# Interface variants of a minibinder against plastocyanin

The target was plastocyanin from Rhodobacterales.

Target sequence: MFTRRNLLKTALMLPALSFLRPSAAEAAEHKVRMQSMRFSPVTLTIKAGDSVVFENRGPMEHTATAKDKSWDTGNLRKGKSATITFPNKGTFKYDCRWHSAMQGTIIVE

Starting binder sequence: PKELIELLQKEWEEFKKNPNDKRAQRRLFRRLRRIFRRYPKYRRYFRLFERSLRREARRAERRGENRDEDLFEDVKEFMMSMTDLIEKDQ

Co-folded model of the target and the binder:
Amino acid sequence: MFTRRNLLKTALMLPALSFLRPSAAEAAEHKVRMQSMRFSPVTLTIKAGDSVVFENRGPMEHTATAKDKSWDTGNLRKGKSATITFPNKGTFKYDCRWHSAMQGTIIVE
Amino acid sequence: PKELIELLQKEWEEFKKNPNDKRAQRRLFRRLRRIFRRYPKYRRYFRLFERSLRREARRAERRGENRDEDLFEDVKEFMMSMTDLIEKDQ
């Protein structure tokens, strides 16, 4: 004689195995918005290995370009995005290639 | 030159008085078109701006969305962008 409870217990085994690898070791993705002639947030702190998605929500073309030229999103029109990965610790100041009034900082810890 | 910045600043100050008024919006773009005909070096930026706004207007209409707040921020960014570009050319 068997019961329906045995079938339900078997169906839930697979999700438990996915928790054996903590996702805290996985790189995170952050967002910086470009709008109103600003990077938002102006300063962003992330961990080494994380990435940042730069998204242009405004009507004018923009870039996010490292002041030391080590990275550059290229030119982004409204609605376009680019992802930059930051493997190494440091402080990375950047601006828009077209609009020097737009300034930002990525702090990588 | 400095005259273009002054013209744009005047139009921006006027637009801020009634940014959601459809007549004021139409007047702004009519005046901007007239201004940029006189400044072909910068006309490209205005045409790209207009093209972006037409695309957004068509998208909002399809979705039944009000775009007046977005238009205000877009015009503000356009004016700030043009001022920065023109000043760098000086």
């Amino acid at each position: 004689m068997f019961t329906r409870r045995n079938l339900l217990k078997t169906a839930l085994m697979l999700p438990a195995l996915s928790f054996l690898r903590p996702s805290a070791a996985e790189a995170a993705e952050h967002k910086v918005r470009m709008q109103s002639m600003r990077f938002s947030p102006v300063t962003l702190t992330i961990k080494a290995g994380d990435s940042v998605v730069f998204e242009n929500r405004g009507p004018m073309e923009h870039t996010a370009t490292a002041k030391d030229k080590s990275w550059d999103t290229g030119n982004l029109r409204k609605g376009k995005s680019a992802t930059i990965t930051f493997p190494n610790k440091g402080t990375f100041k950047y601006d828009c290639r077209w609009h020097s009034a737009m300034q930002g900082t990525i702090i990588v810890e | 030159p400095k005259e273009l910045i002054e013209l744009l600043q005047k139009e921006w100050e006027e637009f801020k008085k009634n940014p959601n008024d459809k007549r004021a919006q139409r007047r702004l773009f009519r005046r901007l078109r007239r201004i940029f005909r006189r400044y072909p070096k910068y006309r490209r930026y205005f045409r790209l701006f207009e093209r972006s706004l037409r695309r957004e207007a068509r998208r909002a209409e399809r979705r039944g969305e009000n775009r007046d707040e977005d238009l205000f921020e877009d015009v503000k960014e356009f004016m700030m962008s043009m001022t920065d570009l023109i000043e760098k050319d000086q």

All structures and binding outcomes described here were computed, and none was checked by experiment.

## 1. D74H

The first mutant placed histidine at binder D74, a helix 4 residue that rested against target P59. Predicted affinity fell relative to the starting design. The mutant could not be placed reliably on the target, so its contacts were unknown, although the ring may have been too bulky for this site.

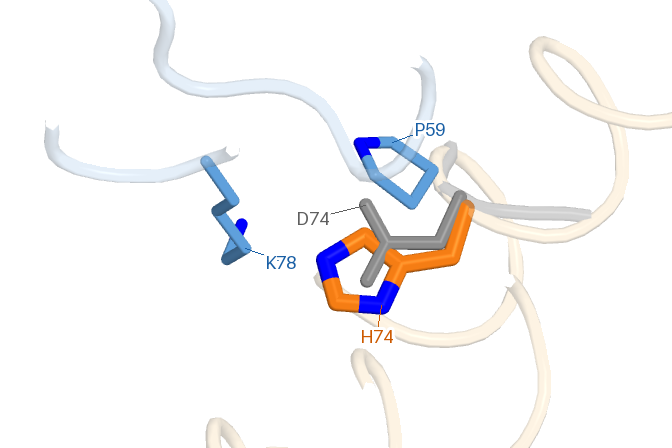
D74H overlaid on the earlier design's pose, with the old side chain in gray, the new one in orange and target P59 and K78 in blue. Only one of the repeated predictions is pictured each time, with dashes for its possible hydrogen bonds; the text goes by what most predictions agree on, which may be fewer bonds.

## 2. D74N

The same aspartate beside target P59 was changed to its amide counterpart, asparagine. Predicted binding was essentially unchanged, and the starting design remained the running best. N74 kept the proline contact, suggesting that compact shape mattered more here than negative charge.

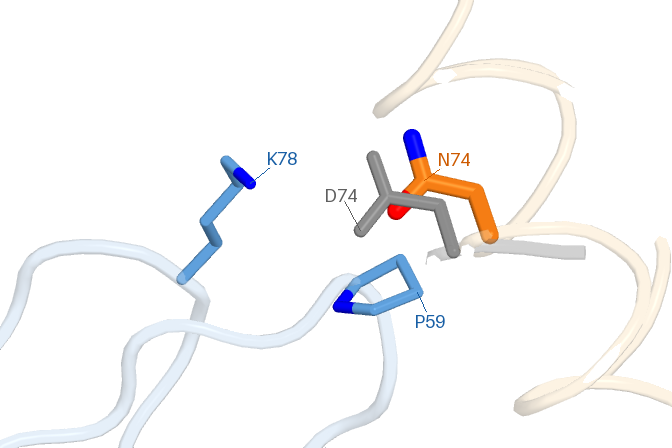
D74N beside target P59 and K78.

## 3. Y45E

On binder helix 3, Y45 only grazed target M60. Replacing it with glutamate had a roughly neutral predicted effect and was not carried forward. E45 lay near the similarly charged target E61, while binder S52 gained contact with target P59. These differences may have been minor or may have offset each other.

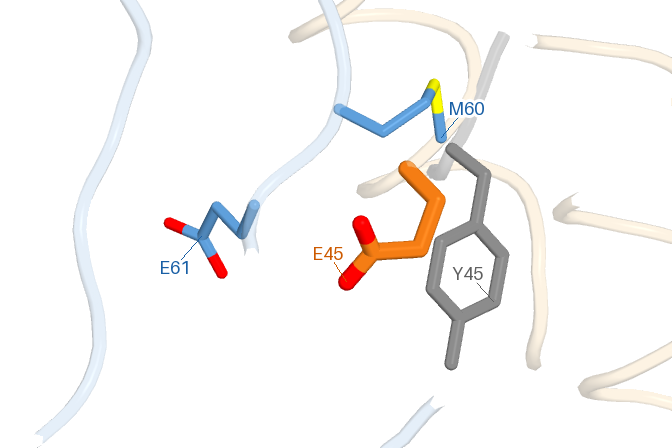
Y45E with target M60 and E61.

## 4. S52L

Binder S52, on helix 3, made only marginal contact with target P59 and K78 and was changed to leucine. Predicted affinity rose sharply, making this mutant the running best. L52 settled against both residues, although binder E56 lost its contact with K78. The larger nonpolar side chain probably filled space between the proline ring and the hydrocarbon portion of the lysine.

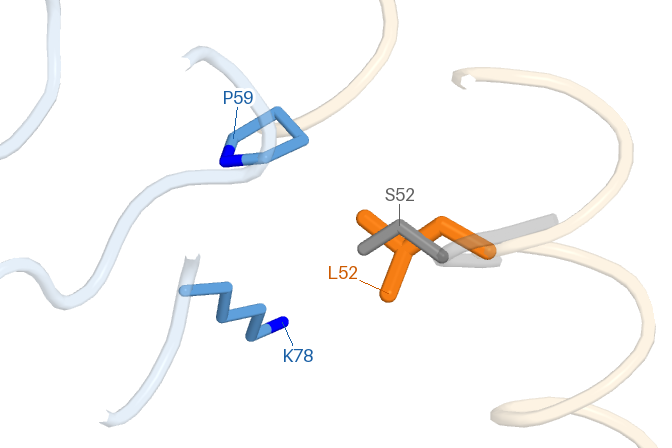
S52L with target P59 and K78.

## 5. E77S

Serine replaced binder E77, a helix 4 residue that hydrogen-bonded to target H62 and the backbone of target S36 while lying against P59 and M60. The change was predicted to destabilize the complex severely. No dependable binding arrangement emerged. Serine was presumably too short to reach the two polar partners that glutamate had linked.

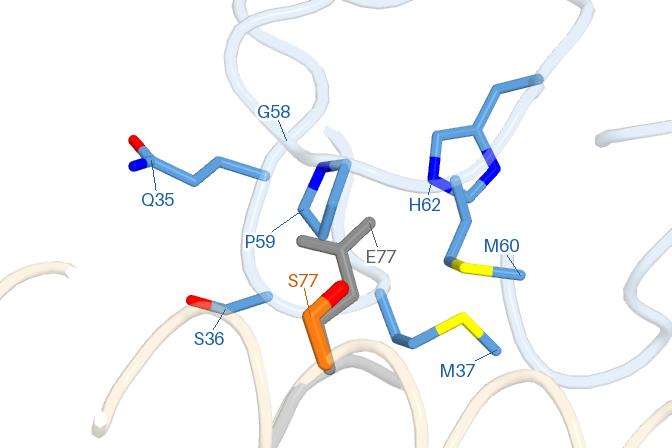
E77S overlaid on the earlier design's pose, with target residues including S36, P59, M60 and H62.

## 6. D84L

Farther along binder helix 4, D84 contacted target M37 and H99 and hydrogen-bonded to the target backbone at S100 and A101. Leucine in its place was expected to hurt binding greatly. The mutant's position on the target was uncertain, but a leucine side chain cannot form hydrogen bonds, and their loss was a likely cause.

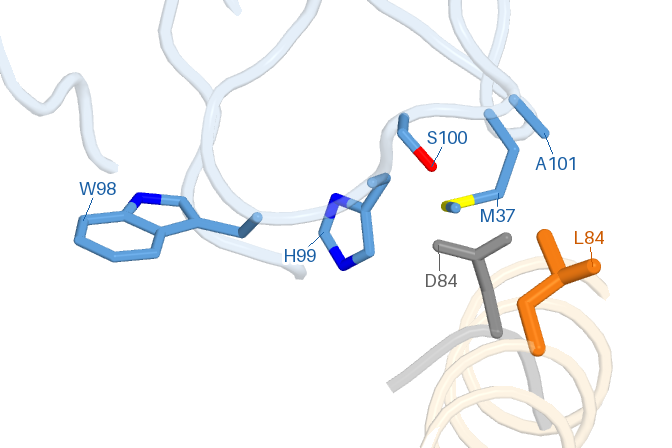
D84L among target M37, W98, H99, S100 and A101.

## 7. F78W

Binder F78, which leaned on target M60 from helix 4, was enlarged to tryptophan. The predicted effect was strongly negative, and no well-defined complex was obtained. Aromatic rings generally pair well with methionine, so the larger indole may simply have exceeded the available space.

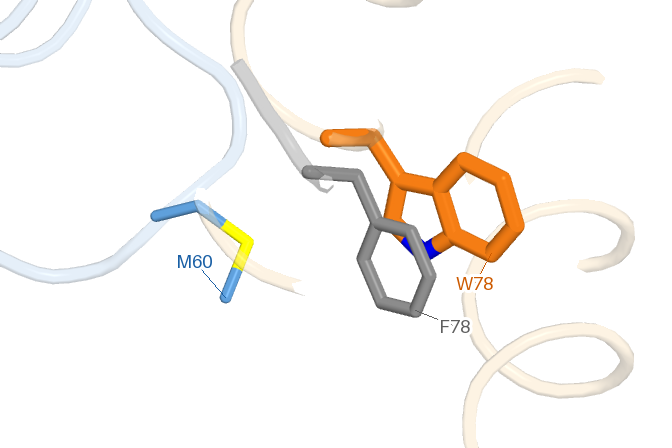
F78W next to target M60.

## 8. S81Y

Tyrosine was introduced at binder S81, a helix 4 residue that touched target M60 and hydrogen-bonded to target H99. This was predicted to diminish binding. Y81 contacted target M37, M60, H62 and H99, and binder E73 gained a hydrogen bond to target S36. However, the bond to H99 disappeared, as did those from binder D84 to the target backbone. The bulky ring apparently added contact at the expense of more valuable polar interactions.

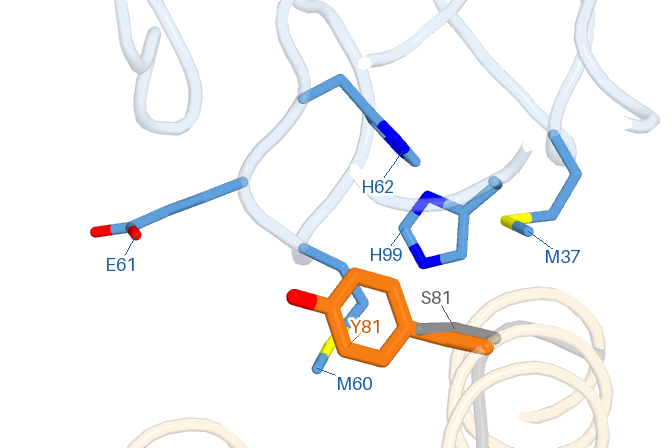
S81Y with target M37, M60, E61, H62 and H99.

## 9. L52E and F78P

This mutant combined L52E, at the binder residue against target P59 and K78, with F78P, at the one against target M60. Predicted affinity dropped steeply, and the binding geometry was unresolved. Glutamate put a charge at a nonpolar contact, while proline removed an aromatic ring and could have distorted helix 4. Their contributions could not be separated.

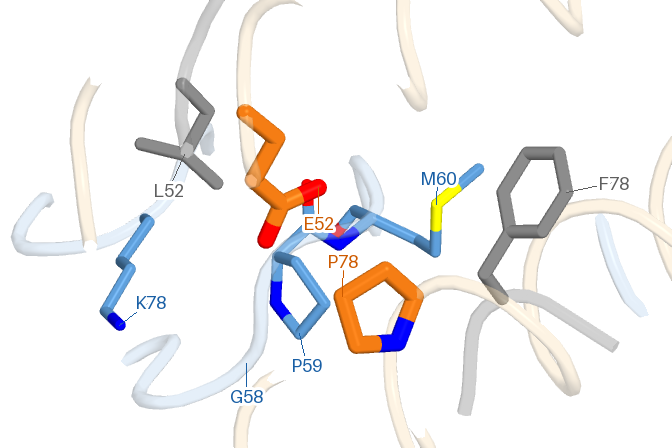
L52E and F78P overlaid on the earlier design's pose, with target G58, P59, M60 and K78.

## 10. E77D

Binder E77, the hydrogen-bond partner of target S36 and H62, was shortened by one methylene group to aspartate. A large loss of binding was predicted, with no trustworthy placement of the binder. Because the charge was preserved, this result and E77S together suggested that the site depended on the reach of glutamate.

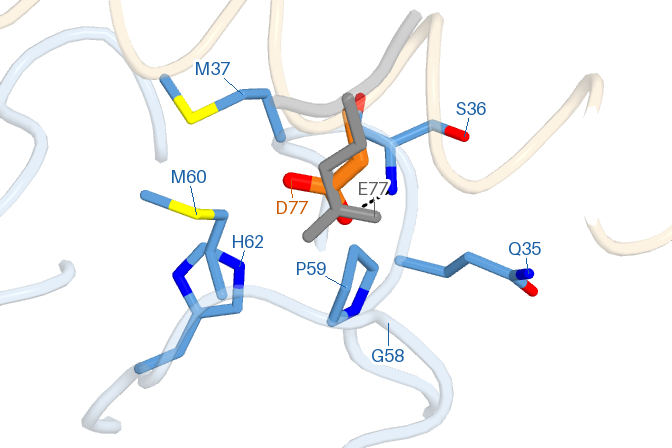
E77D with target residues including S36, P59, M60 and H62.

## 11. F49V

Valine replaced binder F49, whose ring projected from helix 3 onto target P59. The change was expected to hurt binding substantially. V49 contacted target M60 instead, binder L52 lost its contacts with target P59 and K78, and binder S81 no longer hydrogen-bonded to target H99. New hydrogen bonds from binder E73 and E77 did not compensate. The phenyl ring may have held the surrounding interface in register.

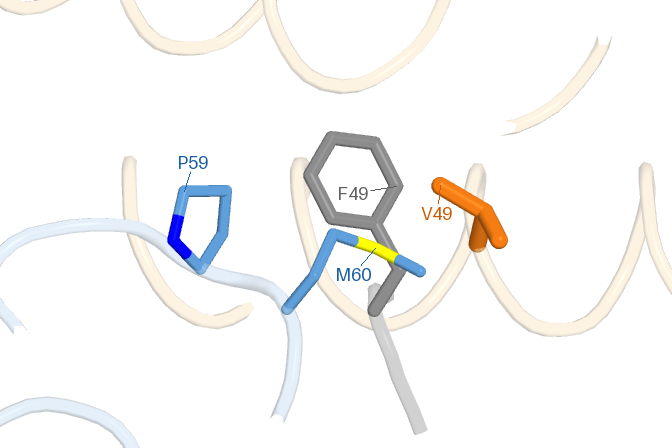
F49V beside target P59 and M60.

## 12. L48R

Binder L48, on helix 3, brushed target R77 and was changed to arginine. This was predicted to boost binding, and the mutant, carrying both S52L and L48R, became the running best. R48 formed a salt bridge with target E61, and binder E56 formed another with target K78. These attractions probably outweighed the proximity of R48 to the positively charged target R77.

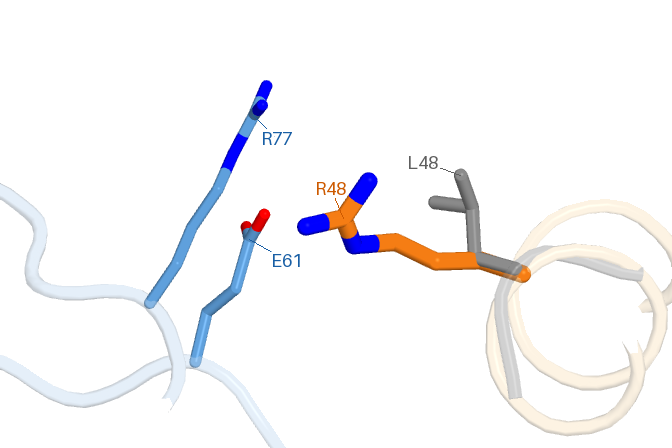
L48R with target E61 and R77.

## 13. L52H and F78W

Histidine replaced binder L52, next to target P59 and K78, while tryptophan replaced binder F78, next to target M60. Together they were predicted to destabilize the complex markedly, and no reliable interface could be modelled. F78W had already been very unfavorable in an earlier background and might have sufficed, leaving the effect of L52H unknown.

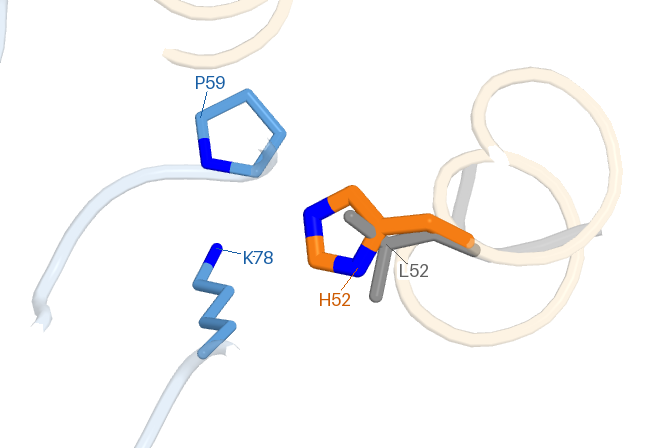
L52H overlaid on the earlier design's pose, with target P59 and K78.

## 14. S81N

Binder S81, which sat against target M60 and hydrogen-bonded to target H99, was changed to asparagine. Predicted affinity fell far below that of the running best. N81 kept the hydrogen bond and reached target M37, but binder D84 lost its packing against M37 and H99, and the salt bridge from binder E56 to target K78 broke. As with tyrosine, extra volume here seemed to disturb other contacts.

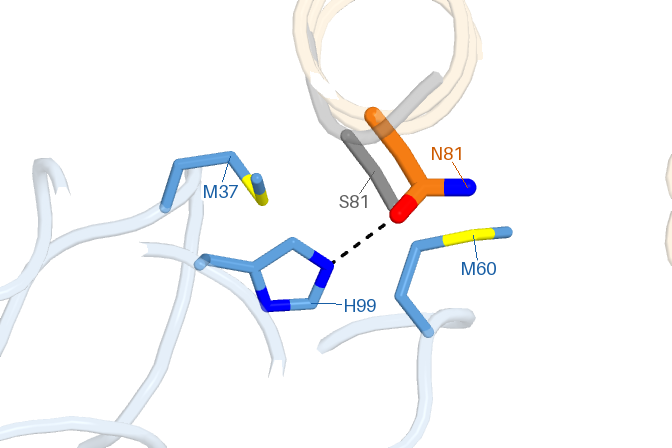
S81N among target M37, M60 and H99.

## 15. L85E

Near the end of binder helix 4, L85 lay against target W98 and H99. Changing it to glutamate had a large negative predicted effect. E85 only skimmed W98, and binder D84 lost contact with target M37. A carboxylate was probably a poor match for this aromatic surface, particularly beside the already acidic D84.

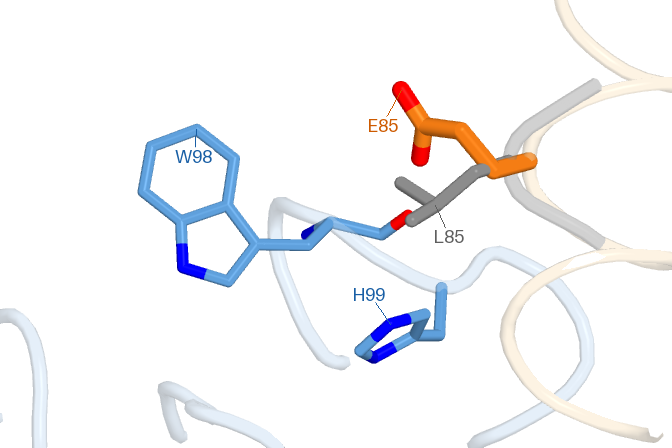
L85E beside target W98 and H99.

## 16. L53Q and L85M

Glutamine replaced binder L53, a helix 3 residue with no persistent target contact, and methionine replaced binder L85, the neighbor of target W98 and H99. The pair was predicted to stabilize the complex, and both changes joined the running best. Q53 touched target P59 only lightly, as M85 did W98 and H99, while binder E56 lost its salt bridge to target K78. The contacts did not explain the gain, and neither change could be credited individually.

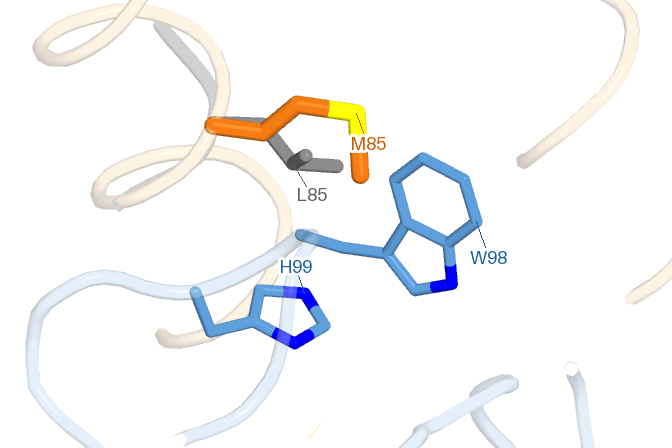
L85M beside target W98 and H99.

## 17. E56Y and D84T

Binder E56, on helix 3 and now in only slight contact with target K78, was changed to tyrosine. Threonine also replaced binder D84, which contacted target M37, H99 and S100 and hydrogen-bonded to the S100 and A101 backbone. The combination was predicted to diminish binding greatly. Y56 lay against K78, whereas T84 retained only the H99 contact. The lost hydrogen bonds were a plausible cause, consistent with D84L, although neither change was tested alone.

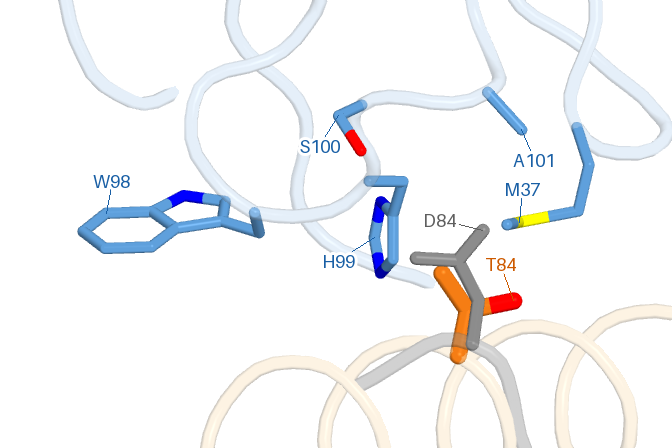
D84T among target M37, W98, H99, S100 and A101.

## 18. E56W

Tryptophan was placed at binder E56, which had scarcely reached target K78. Predicted affinity declined, so the running best was kept. W56 made fuller contact with K78, which did not account for the decline. Possibly the negative charge near the lysine had been worth more than the added packing.

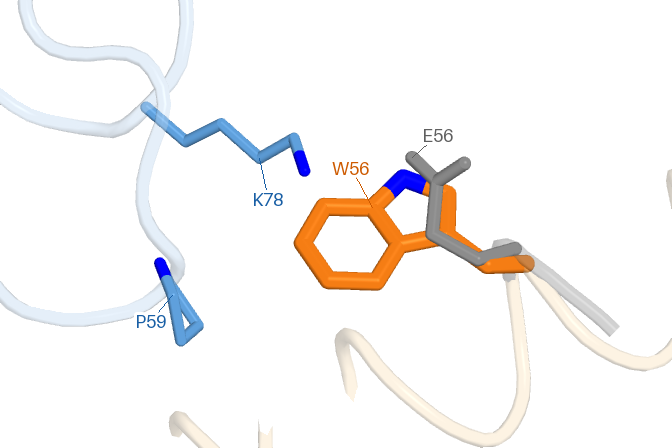
E56W with target P59 and K78.

## Overall best design and target preferences

The best design was mutant 16, which carried L48R, S52L, L53Q and L85M. Its interface was modelled with confidence, and its predicted binding was far better than that of the starting design.

Final binder sequence: PKELIELLQKEWEEFKKNPNDKRAQRRLFRRLRRIFRRYPKYRRYFRRFERLQRREARRAERRGENRDEDLFEDVKEFMMSMTDMIEKDQ

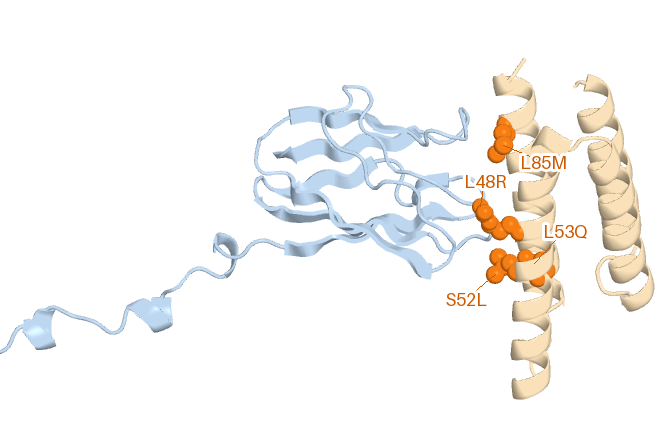
The final complex, with the target in pale blue, the binder in pale orange and side chains that differ from the start as orange spheres.

On binder helix 4, the predictions favored closely fitted side chains: glutamate at 77 to reach target H62 and the S36 backbone, a small serine at 81 to bond with target H99, and aspartate at 84 to engage the target backbone at S100 and A101. Binder F78 and M80 supplied nonpolar contact with target M60 and M37, respectively. Position 74 accepted a compact aspartate or asparagine, and position 85 was compatible with leucine or methionine.

On binder helix 3, they favored phenylalanine at 49 and leucine at 52 around target P59, together with arginine at 48 opposite target E61. They argued against shortening residues 49 or 77, placing bulkier groups at 56, 74, 78 or 81, giving up the hydrogen bonds at 84, or making 85 acidic. Added contact was expected to help where it filled a gap or paired opposite charges while leaving the existing hydrogen bonds intact.